# An antibody Fv at the surface of a lipoyl-binding domain

The surface covered by this antibody Fv belonged to a lipoyl-binding domain-containing protein from Alphaproteobacteria. It spanned strands and loops, with an acidic region under the heavy variable domain (VH) and a more hydrophobic patch mostly under the light one (VL).

Target sequence: MKIRVKVPKLGLTIEEVTLSSWEKNEGDSVAADEVIATVEGDKANFEVVSPAAGRLLQRVANVGDLVPIGGEIAIVEIG

Starting design: VH: EVQLVESGGGLIQPGGSLRLSCAASGLTLKSYSLHWVRQAPGKGLEWVSVLQVRSPPSYADSVKGRFTISRNNSKNTLYLQMNSLRAEDTAIYYCARRSQFGFKSWGQGTLVTVSS VL: DIQMTQSPSSVSASVGDRVTITCRASQGIDGLVAWYQQKPGKAPQLLIYADSNLQSGVPPRFSGSGSGTDFTLTITSLQPEDFASYYCQQYTFNTGSTFGGGTKVEIK

A model of the two together, with the target as the first chain:
């Protein structure tokens, strides 16, 4: 089963972010709530977590990409 | 099972220093956003500080410049160094792990009493 | 910084009553509100996240609602285990987090 990891709502007026770094590699095991990526808004960085335990199957976004709130950045395989 | 266990609280005079510890089991602390939250006796909850995975730490204005959050990855332990303690710092101090939208895991707390 | 003004500070209620607790934020924070239950001598427990989503294992008599600056926790039929203190929380990752002042729900 695959879960799509999306940029969550992060704050008051943030509509898009830049993917600034990955904290996990494709193939890595991840736990629920473990930080997998860092994104950058206008004035601060935010950390995106895996919603479930599994394996980071794909890093969909690249470092430097502009991603809207709700945009997909990763796929986590569970089960 | 995830467990967070705080320690290092005690009685200290104003102007003194303490270092709180939060030992973790069932998770690797370096991969999580980690928080300190305090609660004065009979009062509500007050956020104190966050240690993020990559980004710089942040502090509540009431403790900025006096408290320092850090972690030792090999000991899987979060710390709060508290300097220049004041009576209003008297509280139970909890460590907590952020989920996507809130604090899902909390320790039992450790009591800090700042009194002459 | 975003302030959370929580009311009432306490409420006396009977088993079976409906209890409503409100939080007002100093600015709009849609999607960023959590609610916690705390029993004496225990750490807080997450009840509601992102304004209205129930945390796993939380009974359906708890509900969260609201938008903009006004948010509400409702207990539709108070049970004996619900006598506790309740806190709202806002979180924005760039300004940290703030809690409301708390509401103690006591047996009448």
């Amino acid at each position: 089963m695959k879960i799509r990891v999306k940029v969550p709502k992060l704050g008051l007026t943030i509509e898009e972010v830049t993917l600034s770094s990955w904290e996990k590699n494709e193939g890595d095991s991840v736990a629920a709530d473990e930080v997998i990526a860092t994104v950058e808004g206008d004035k601060a960085n935010f950390e995106v977590v895996s919603p479930a335990a599994g394996r980071l199957l794909q890093r969909v976004a690249n470092v430097g990409d502009l991603v809207p709130i709700g945009g997909e950045i990763a796929i986590v395989e569970i089960g | 099972e995830v467990q967070l266990v705080e320690s290092g609280g005690g009685l200290i005079q104003p102007g003194g220093s303490l270092r709180l510890s939060c030992a973790a089991s069932g998770l690797t602390l370096k991969s999580y956003s980690l928080h300190w939250v305090r609660q004065a006796p009979g009062k509500g909850l007050e956020w104190v500080s966050v240690l993020q995975v990559r980004s710089p730490p942040s502090y509540a204005d009431s403790v900025k410049g006096r408290f320092t959050i850090s972690r030792n990855n090999s000991k899987n332990t979060l710390y709060l160094q508290m300097n220049s303690l004041r009576a209003e710092d008297t509280a139970i101090y909890y460590c907590a792990r952020r989920s996507q939208f809130g604090f899902k895991s909390w320790g039992q707390g450790t009591l800090v009493t700042v009194s002459s | 910084d975003i302030q959370m003004t929580q009311s009432p500070s306490s409420v006396s209620a009977s088993v079976g009553d409906r209890v409503t607790i409100t939080c007002r934020a100093s600015q709009g924070i849609d999607g960023l509100v959590a609610w916690y239950q705390q029993k004496p001598g225990k750490a807080p427990q997450l009840l509601i996240y992102a304004d209205s989503n129930l945390q796993s294992g939380v009974p359906p008599r708890f509900s969260g609602s609201g938008s903009g600056t006004d948010f509400t926790l409702t207990i539709t039929s108070l049970q004996p285990e619900d006598f506790a203190s309740y806190y709202c929380q806002q979180y924005t990752f760039n300004t940290g987090s703030t809690f409301g002042g708390g509401t103690k729900v006591e047996i009448k």

Every structure and outcome here was predicted by computer, and none was measured in a lab. Numbering is sequential along each chain, and residues without a VH or VL label are the target's. Each variant was made from, and compared with, the best design so far, called the parent.

## The acidic region and the hydrophobic patch

The first variant was VH R54Y with VL G28L + L32A + N94Y. VH Arg54 had formed a salt bridge with Glu23 and a hydrogen bond with Ser21. VL Gly28 had grazed Leu12, VL Leu32 had rested on Leu10 and Gly11, and VL Asn94 on Ala44 and Phe46. With these edits, predicted binding went down sharply. The complex could not be modelled reliably, although losing the charge opposite Glu23 was a plausible cost.

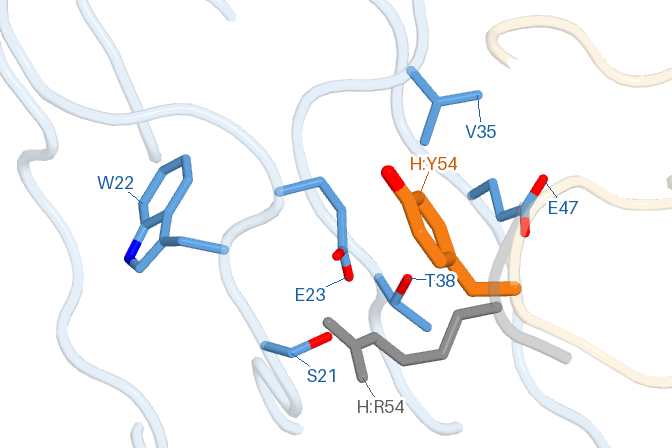
VH R54Y near target Ser21, Glu23 and Glu47, with the old side chain gray, the new one orange and target residues blue. Each close-up shows one of several predicted models, with close polar atoms joined by dashes; a bond that most other predictions lack is treated as absent in the text.

Next came VH S55L with VL F93W. VH Ser55 had brushed Thr38, Asn45 and Glu47, while VL Phe93 had lain against Leu10 and Phe46. The modelled hold was neither tighter nor looser, so the parent stayed. VH Leu55 packed against Thr38 and Asn45 through Glu47, and VL Trp93 added Pro8, Val49 and a hydrogen bond to the Lys9 backbone. Losses elsewhere, including the bond from VH Arg98 to the Glu47 backbone, may have offset these gains.

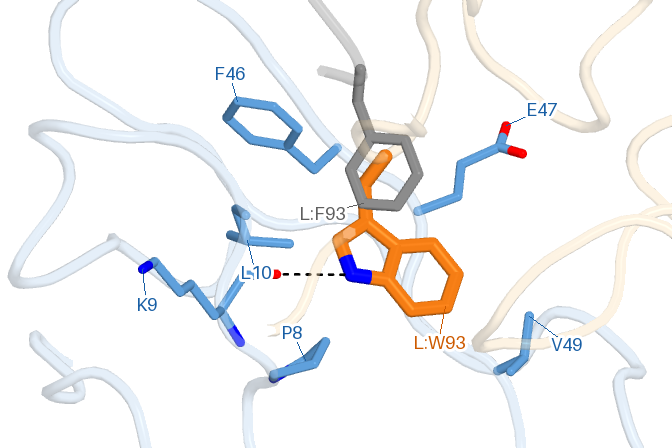
VL F93W among target Pro8, Lys9, Leu10 and Phe46.

VH R97K with VL L32F altered a salt-bridge partner of Asp33 and the leucine over Leu10 and Gly11. This pair was predicted to underperform the parent by far, and gave no dependable structure. Lysine keeps arginine's charge but not its reach or forked hydrogen-bonding group, which may have mattered, though neither edit was tested alone.

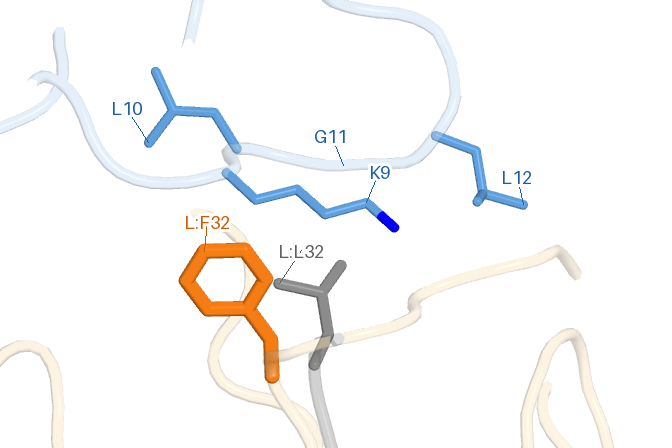
VL L32F beside target Lys9 through Leu12.

VH R54Q + R98L replaced the arginine paired with Glu23 and the one bonded to the Glu47 backbone. The edits were predicted to weaken binding greatly. The new contacts were uncertain, but removing positive charges probably suited this acidic surface poorly.

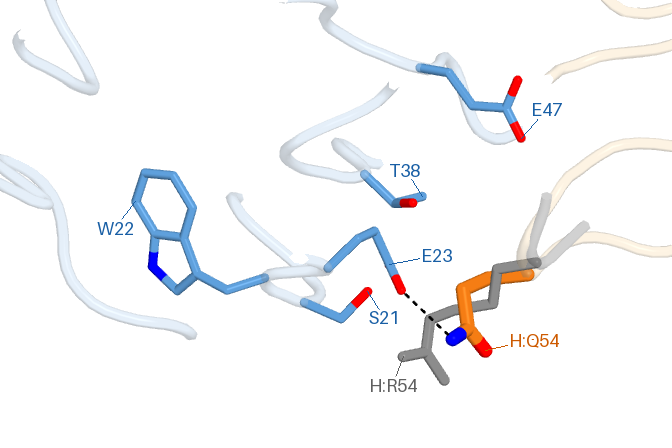
VH R54Q near target Ser21, Glu23 and Thr38.

VH Y32F + S33I was combined with VL F93Y. VH Tyr32 had leaned on Asp33 and Glu34, VH Ser33 had skimmed Val35 and Glu47, and VL Phe93 had covered Leu10 and Phe46. With these edits, computed binding went up, and the variant became the parent.

VH Phe32 kept the ring's contacts without the hydroxyl, VH Ile33 packed against Val35, and VL Tyr93 additionally reached Pro8. The unchanged VH Ser55 gained hydrogen bonds to Glu47, while VH Arg98 lost its bond to that residue. Better coverage of the nonpolar valine and proline was a likely reason, but the credit belonged to the set.

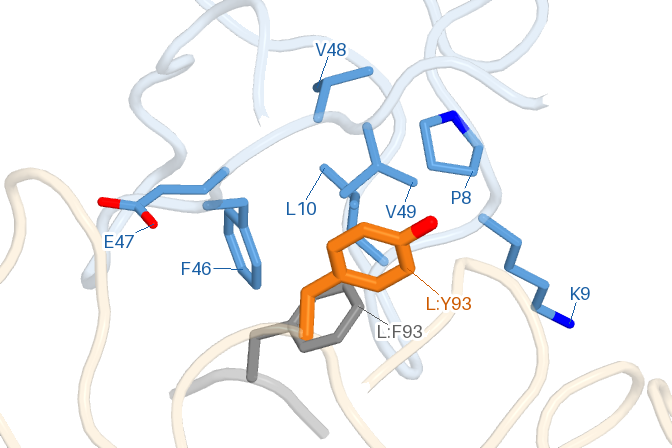
VL F93Y among target Pro8, Leu10 and Phe46.

## Around Val35 and the Glu47 strand

The next variant was VH F32K + I33L + S55Y with VL Q27F. VH Phe32 had touched Asp33 and Glu34, VH Ile33 had met Val35, VH Ser55 had bonded to Glu47, and VL Gln27 had rested on Leu12. The predicted hold was much looser, with no trustworthy placement of the Fv. Adding a positive charge near acidic residues was not enough, perhaps because it cost a packing ring or because the tyrosine crowded the strand.

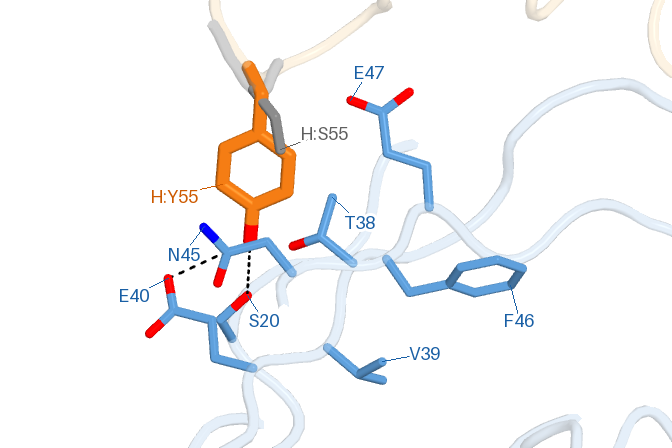
VH S55Y near target Thr38, Asn45, Phe46 and Glu47.

VH R54T with VL L32D replaced the partner of Ser21 and Glu23 and the leucine now resting on Gly11. In the predictions, it fell far short of the parent. Its geometry remained unresolved, but threonine cannot supply a salt bridge, and burying aspartate in place of leucine is usually costly.

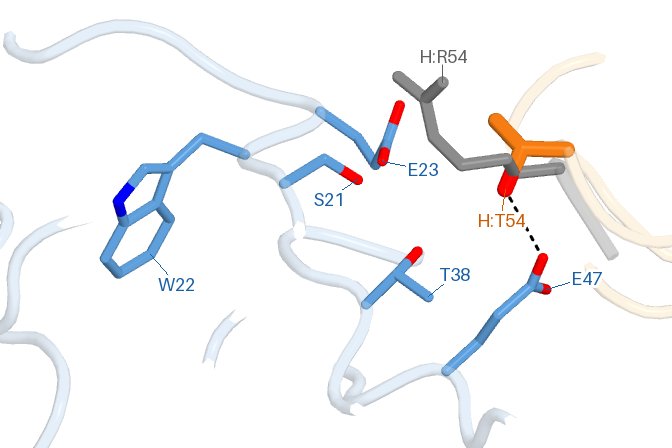
VH R54T beside target Ser21, Trp22 and Glu23.

VH I33R + R54Y with VL L32D + N94T changed those same positions, plus the isoleucine on Val35 and an asparagine that had touched Phe46 and bonded to the Asn45 backbone. The set was predicted to weaken binding severely. No clear arrangement emerged, though placing charges at nonpolar contacts while removing the partner of Glu23 offered a possible explanation.

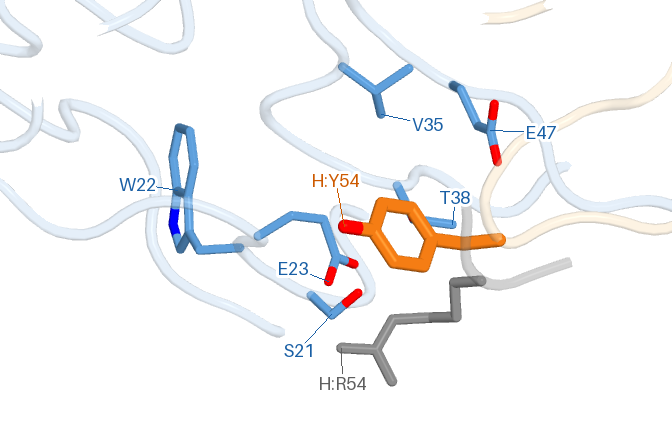
VH R54Y near target Glu23, Val35 and Glu47.

VH S99T with VL Y93F enlarged a serine lying against Asp33 and took the hydroxyl off the ring over Pro8, Leu10 and Phe46. With these edits, expected binding dropped steeply. There were no reliable contacts to explain why. The starting design had accommodated VL Phe93, so crowding by the branched threonine was possible, but unproven.

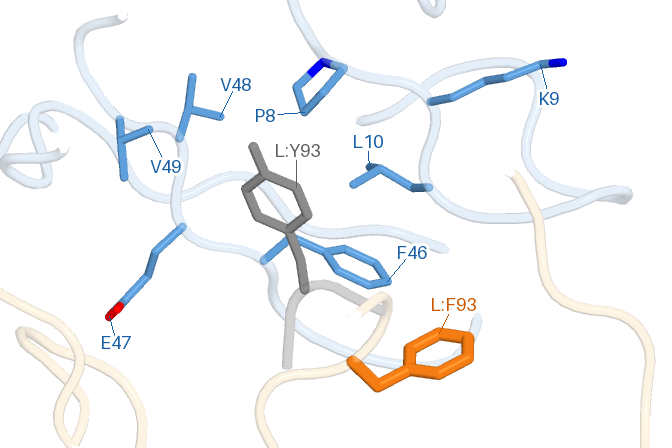
VL Y93F among target Pro8, Leu10 and Phe46.

VH Q52F + S55L replaced a glutamine that had scarcely reached Glu47 and a serine hydrogen-bonded to it. The modelled hold was much tighter, and this variant became the parent.

VH Phe52 packed against Glu47. VH Leu55 lay along Asn45, Phe46 and Glu47, giving up the serine's side-chain hydrogen bond but keeping the backbone one. Even glutamate has a nonpolar stem, and covering this strand probably outweighed the lost bond. VH S55L had brought no net gain earlier, so any benefit from it seemed to depend on the accompanying residues.

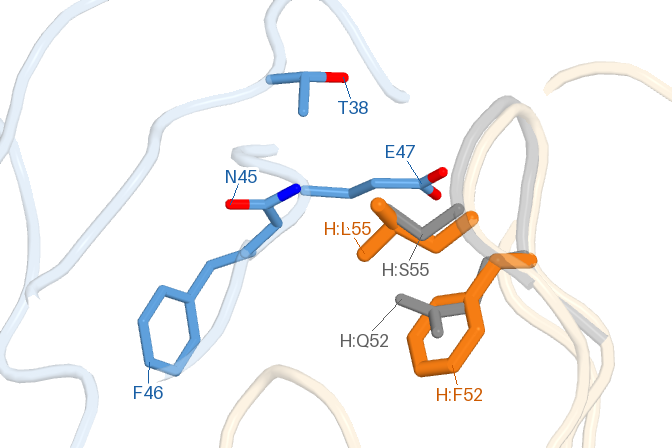
VH Q52F + S55L beside target Thr38, Asn45, Phe46 and Glu47.

## The Lys9 loop and the Asp33–Glu34 loop

VH S99G was joined by VL G28P + L32F + T92N. VL Leu32 had packed against Lys9 and Gly11. The other contacts had been faint: VH Ser99 with Asp33 and Val49, VL Gly28 with Leu12, and VL Thr92 with Leu10. The set was predicted to outperform the parent and was carried forward.

VL Phe32 spread across Lys9, Leu10 and Gly11, while the other new residues made little or no contact. VH Lys104 regained a salt bridge to Asp33 present in the starting design, although some packing on Leu12 was lost. A flat ring may suit the backbone exposed at a glycine, but the edits were not separated. The presence of VL L32F here also cast suspicion on VH R97K, its earlier companion.

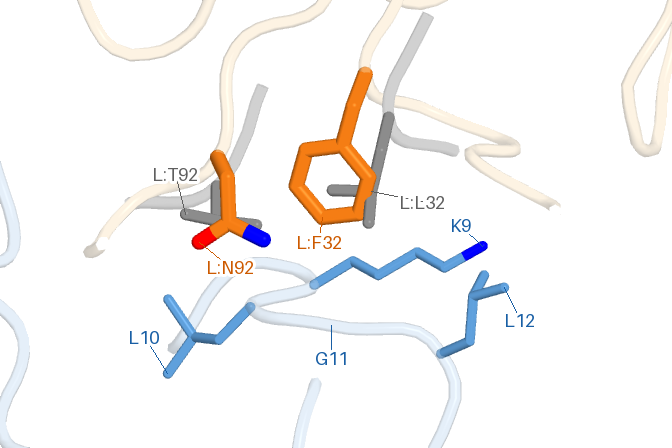
VL L32F + T92N beside target Lys9 through Leu12.

VH K30S + S31N came with VL G31N. VH Lys30 had made no lasting contact, VH Ser31 had hydrogen-bonded to Glu34 and Val35, and VL Gly31 had grazed Lys9. The edits were predicted to leave binding about unchanged and were not kept. VH Asn31 lost the bond to Glu34 but retained the packing there and the backbone-to-backbone bond with Val35, which perhaps mattered more. Neither of the other new residues engaged the target steadily.

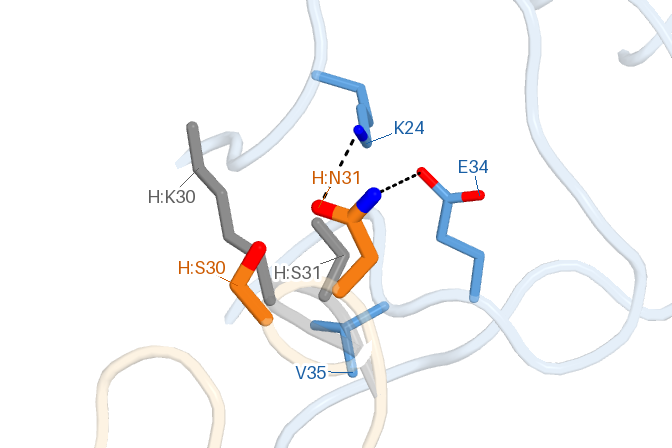
VH K30S + S31N near target Lys24, Glu34 and Val35.

VH F32E + L55Q + R97G replaced the ring on Asp33 and Glu34, the leucine along the Glu47 strand and an arginine paired with Asp33. With these edits, predicted binding fell heavily, and the Fv could not be placed with confidence. Adding an acid beside two target acids while deleting a neighbouring positive charge probably caused repulsion.

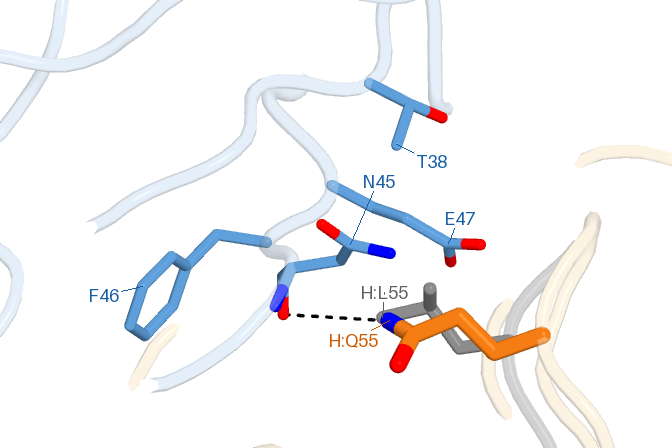
VH L55Q beside target Thr38, Asn45, Phe46 and Glu47.

VH S31N with VL G31N revisited the serine on Glu34 and Val35 and the glycine near Lys9, leaving VH Lys30 in place. The computed hold was about as tight as before, and the parent stayed. This time VH Asn31 kept the bonds to both Glu34 and Val35, while VL Asn31 only brushed Leu10. One small polar side chain apparently stood in for another.

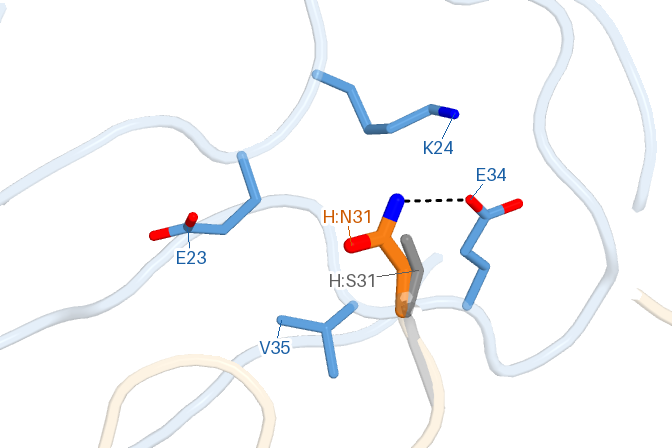
VH S31N near target Glu23, Lys24, Glu34 and Val35.

## From Val35 across to Phe46

VH I33H + V53Y + L55Y put rings in place of the isoleucine and valine on Val35 and the leucine along Asn45 through Glu47. The set stood far below the parent in predicted binding. No credible complex was available to inspect, but rigid, bulkier rings may have fitted badly where aliphatic side chains already met the target.

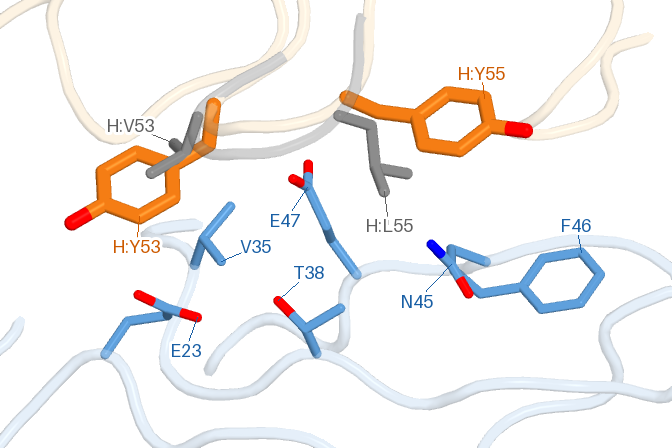
VH V53Y + L55Y near target Val35, Asn45, Phe46 and Glu47.

VH F32G + F52Y + V53W changed the ring on Asp33 and Glu34, the ring on Glu47 and the valine on Val35. It was predicted to weaken binding greatly. VH Gly32 lost steady contact, VH Tyr52 still met Glu47, and VH Trp53 touched Glu23 as well as Val35. The neighbouring VH Arg54 lost its bond to Ser21 and its packing on Thr38. The missing ring and a disturbed arginine were both plausible causes.

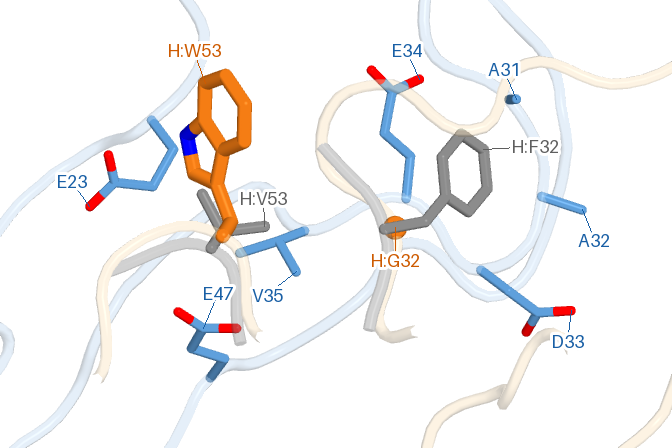
VH F32G + V53W among target Glu23, Asp33, Glu34 and Val35.

VH R98S with VL N94R replaced an arginine that by now only skimmed Asp33 and an asparagine on Phe46. With these edits, modelled binding stayed roughly put, so the parent was retained. VH Ser98 also skimmed Asp33, and VL Arg94 touched Ala44 and Phe46. VH Arg98 had formed no salt bridge with the target, which may explain why it seemed replaceable.

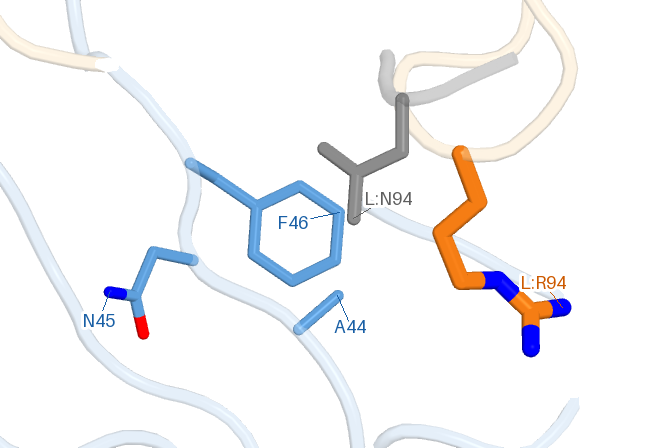
VL N94R beside target Ala44, Asn45 and Phe46.

VH S31Y with VL F32E + N94Y changed the serine on Glu34 and Val35, the ring across Lys9 through Gly11 and the asparagine on Phe46. The predicted hold was far looser. VH Tyr31 lost the hydrogen bond to Glu34, and VL Glu32 hardly reached Leu10 and Gly11. Uncovering that loop was a likely cost, apparently not repaid by VL Tyr94 reaching Ala44 or by a new salt bridge between VL Asp30 and Lys9.

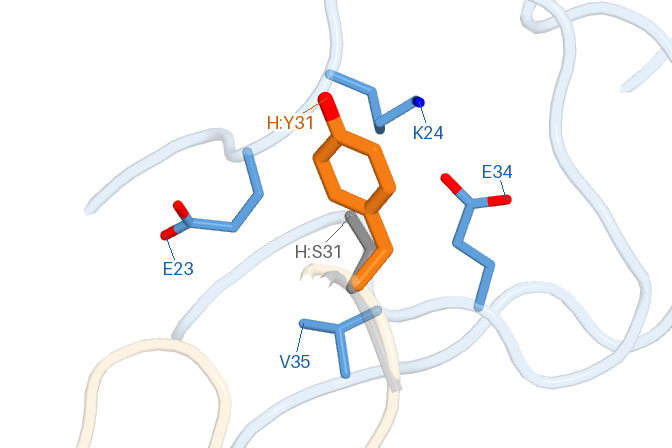
VH S31Y near target Lys24, Glu34 and Val35.

## The whole interface

The best design carried VH Y32F + S33I + Q52F + S55L + S99G and VL G28P + L32F + T92N + F93Y. It was predicted to bind far better than the starting design, with a confidently modelled interface.

Final design: VH: EVQLVESGGGLIQPGGSLRLSCAASGLTLKSFILHWVRQAPGKGLEWVSVLFVRLPPSYADSVKGRFTISRNNSKNTLYLQMNSLRAEDTAIYYCARRGQFGFKSWGQGTLVTVSS VL: DIQMTQSPSSVSASVGDRVTITCRASQPIDGFVAWYQQKPGKAPQLLIYADSNLQSGVPPRFSGSGSGTDFTLTITSLQPEDFASYYCQQYNYNTGSTFGGGTKVEIK

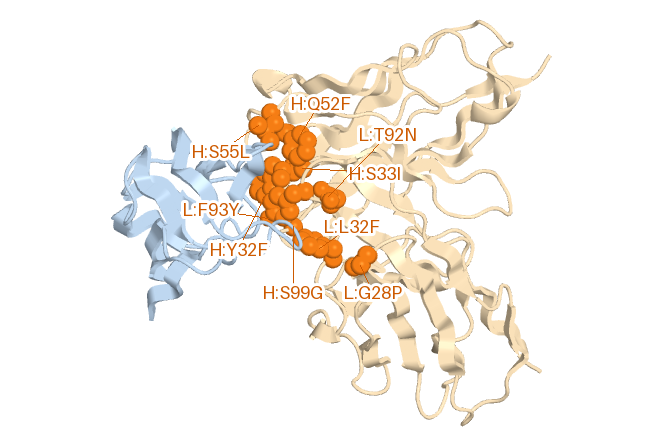
The final complex, with the target pale blue, the binder pale orange and side chains that differ from the start as orange spheres.

The predictions favored positive charges with specific partners: VH Arg54 opposite Glu23, and VH Arg97 and VH Lys104 opposite Asp33. Between them, they favored aliphatic VH Ile33 and VH Val53 on Val35, the ring of VH Phe32 over Asp33 and Glu34, and nonpolar VH Phe52 and VH Leu55 along the Glu47 strand. Serine or asparagine served at VH position 31, whose backbone bonded to Val35. On the hydrophobic patch, the preference was for aromatic side chains, with VL Phe32 across Lys9 through Gly11 and VL Tyr93 against Pro8, Leu10 and Phe46.

Because edits always came in groups, the warnings about single positions are inferences. The predictions disfavored variants that replaced VH Arg54 or VH Arg97, removed the ring at VH position 32, put an acid at position 32 of either chain, or placed bulky rings at VH positions 53 and 55.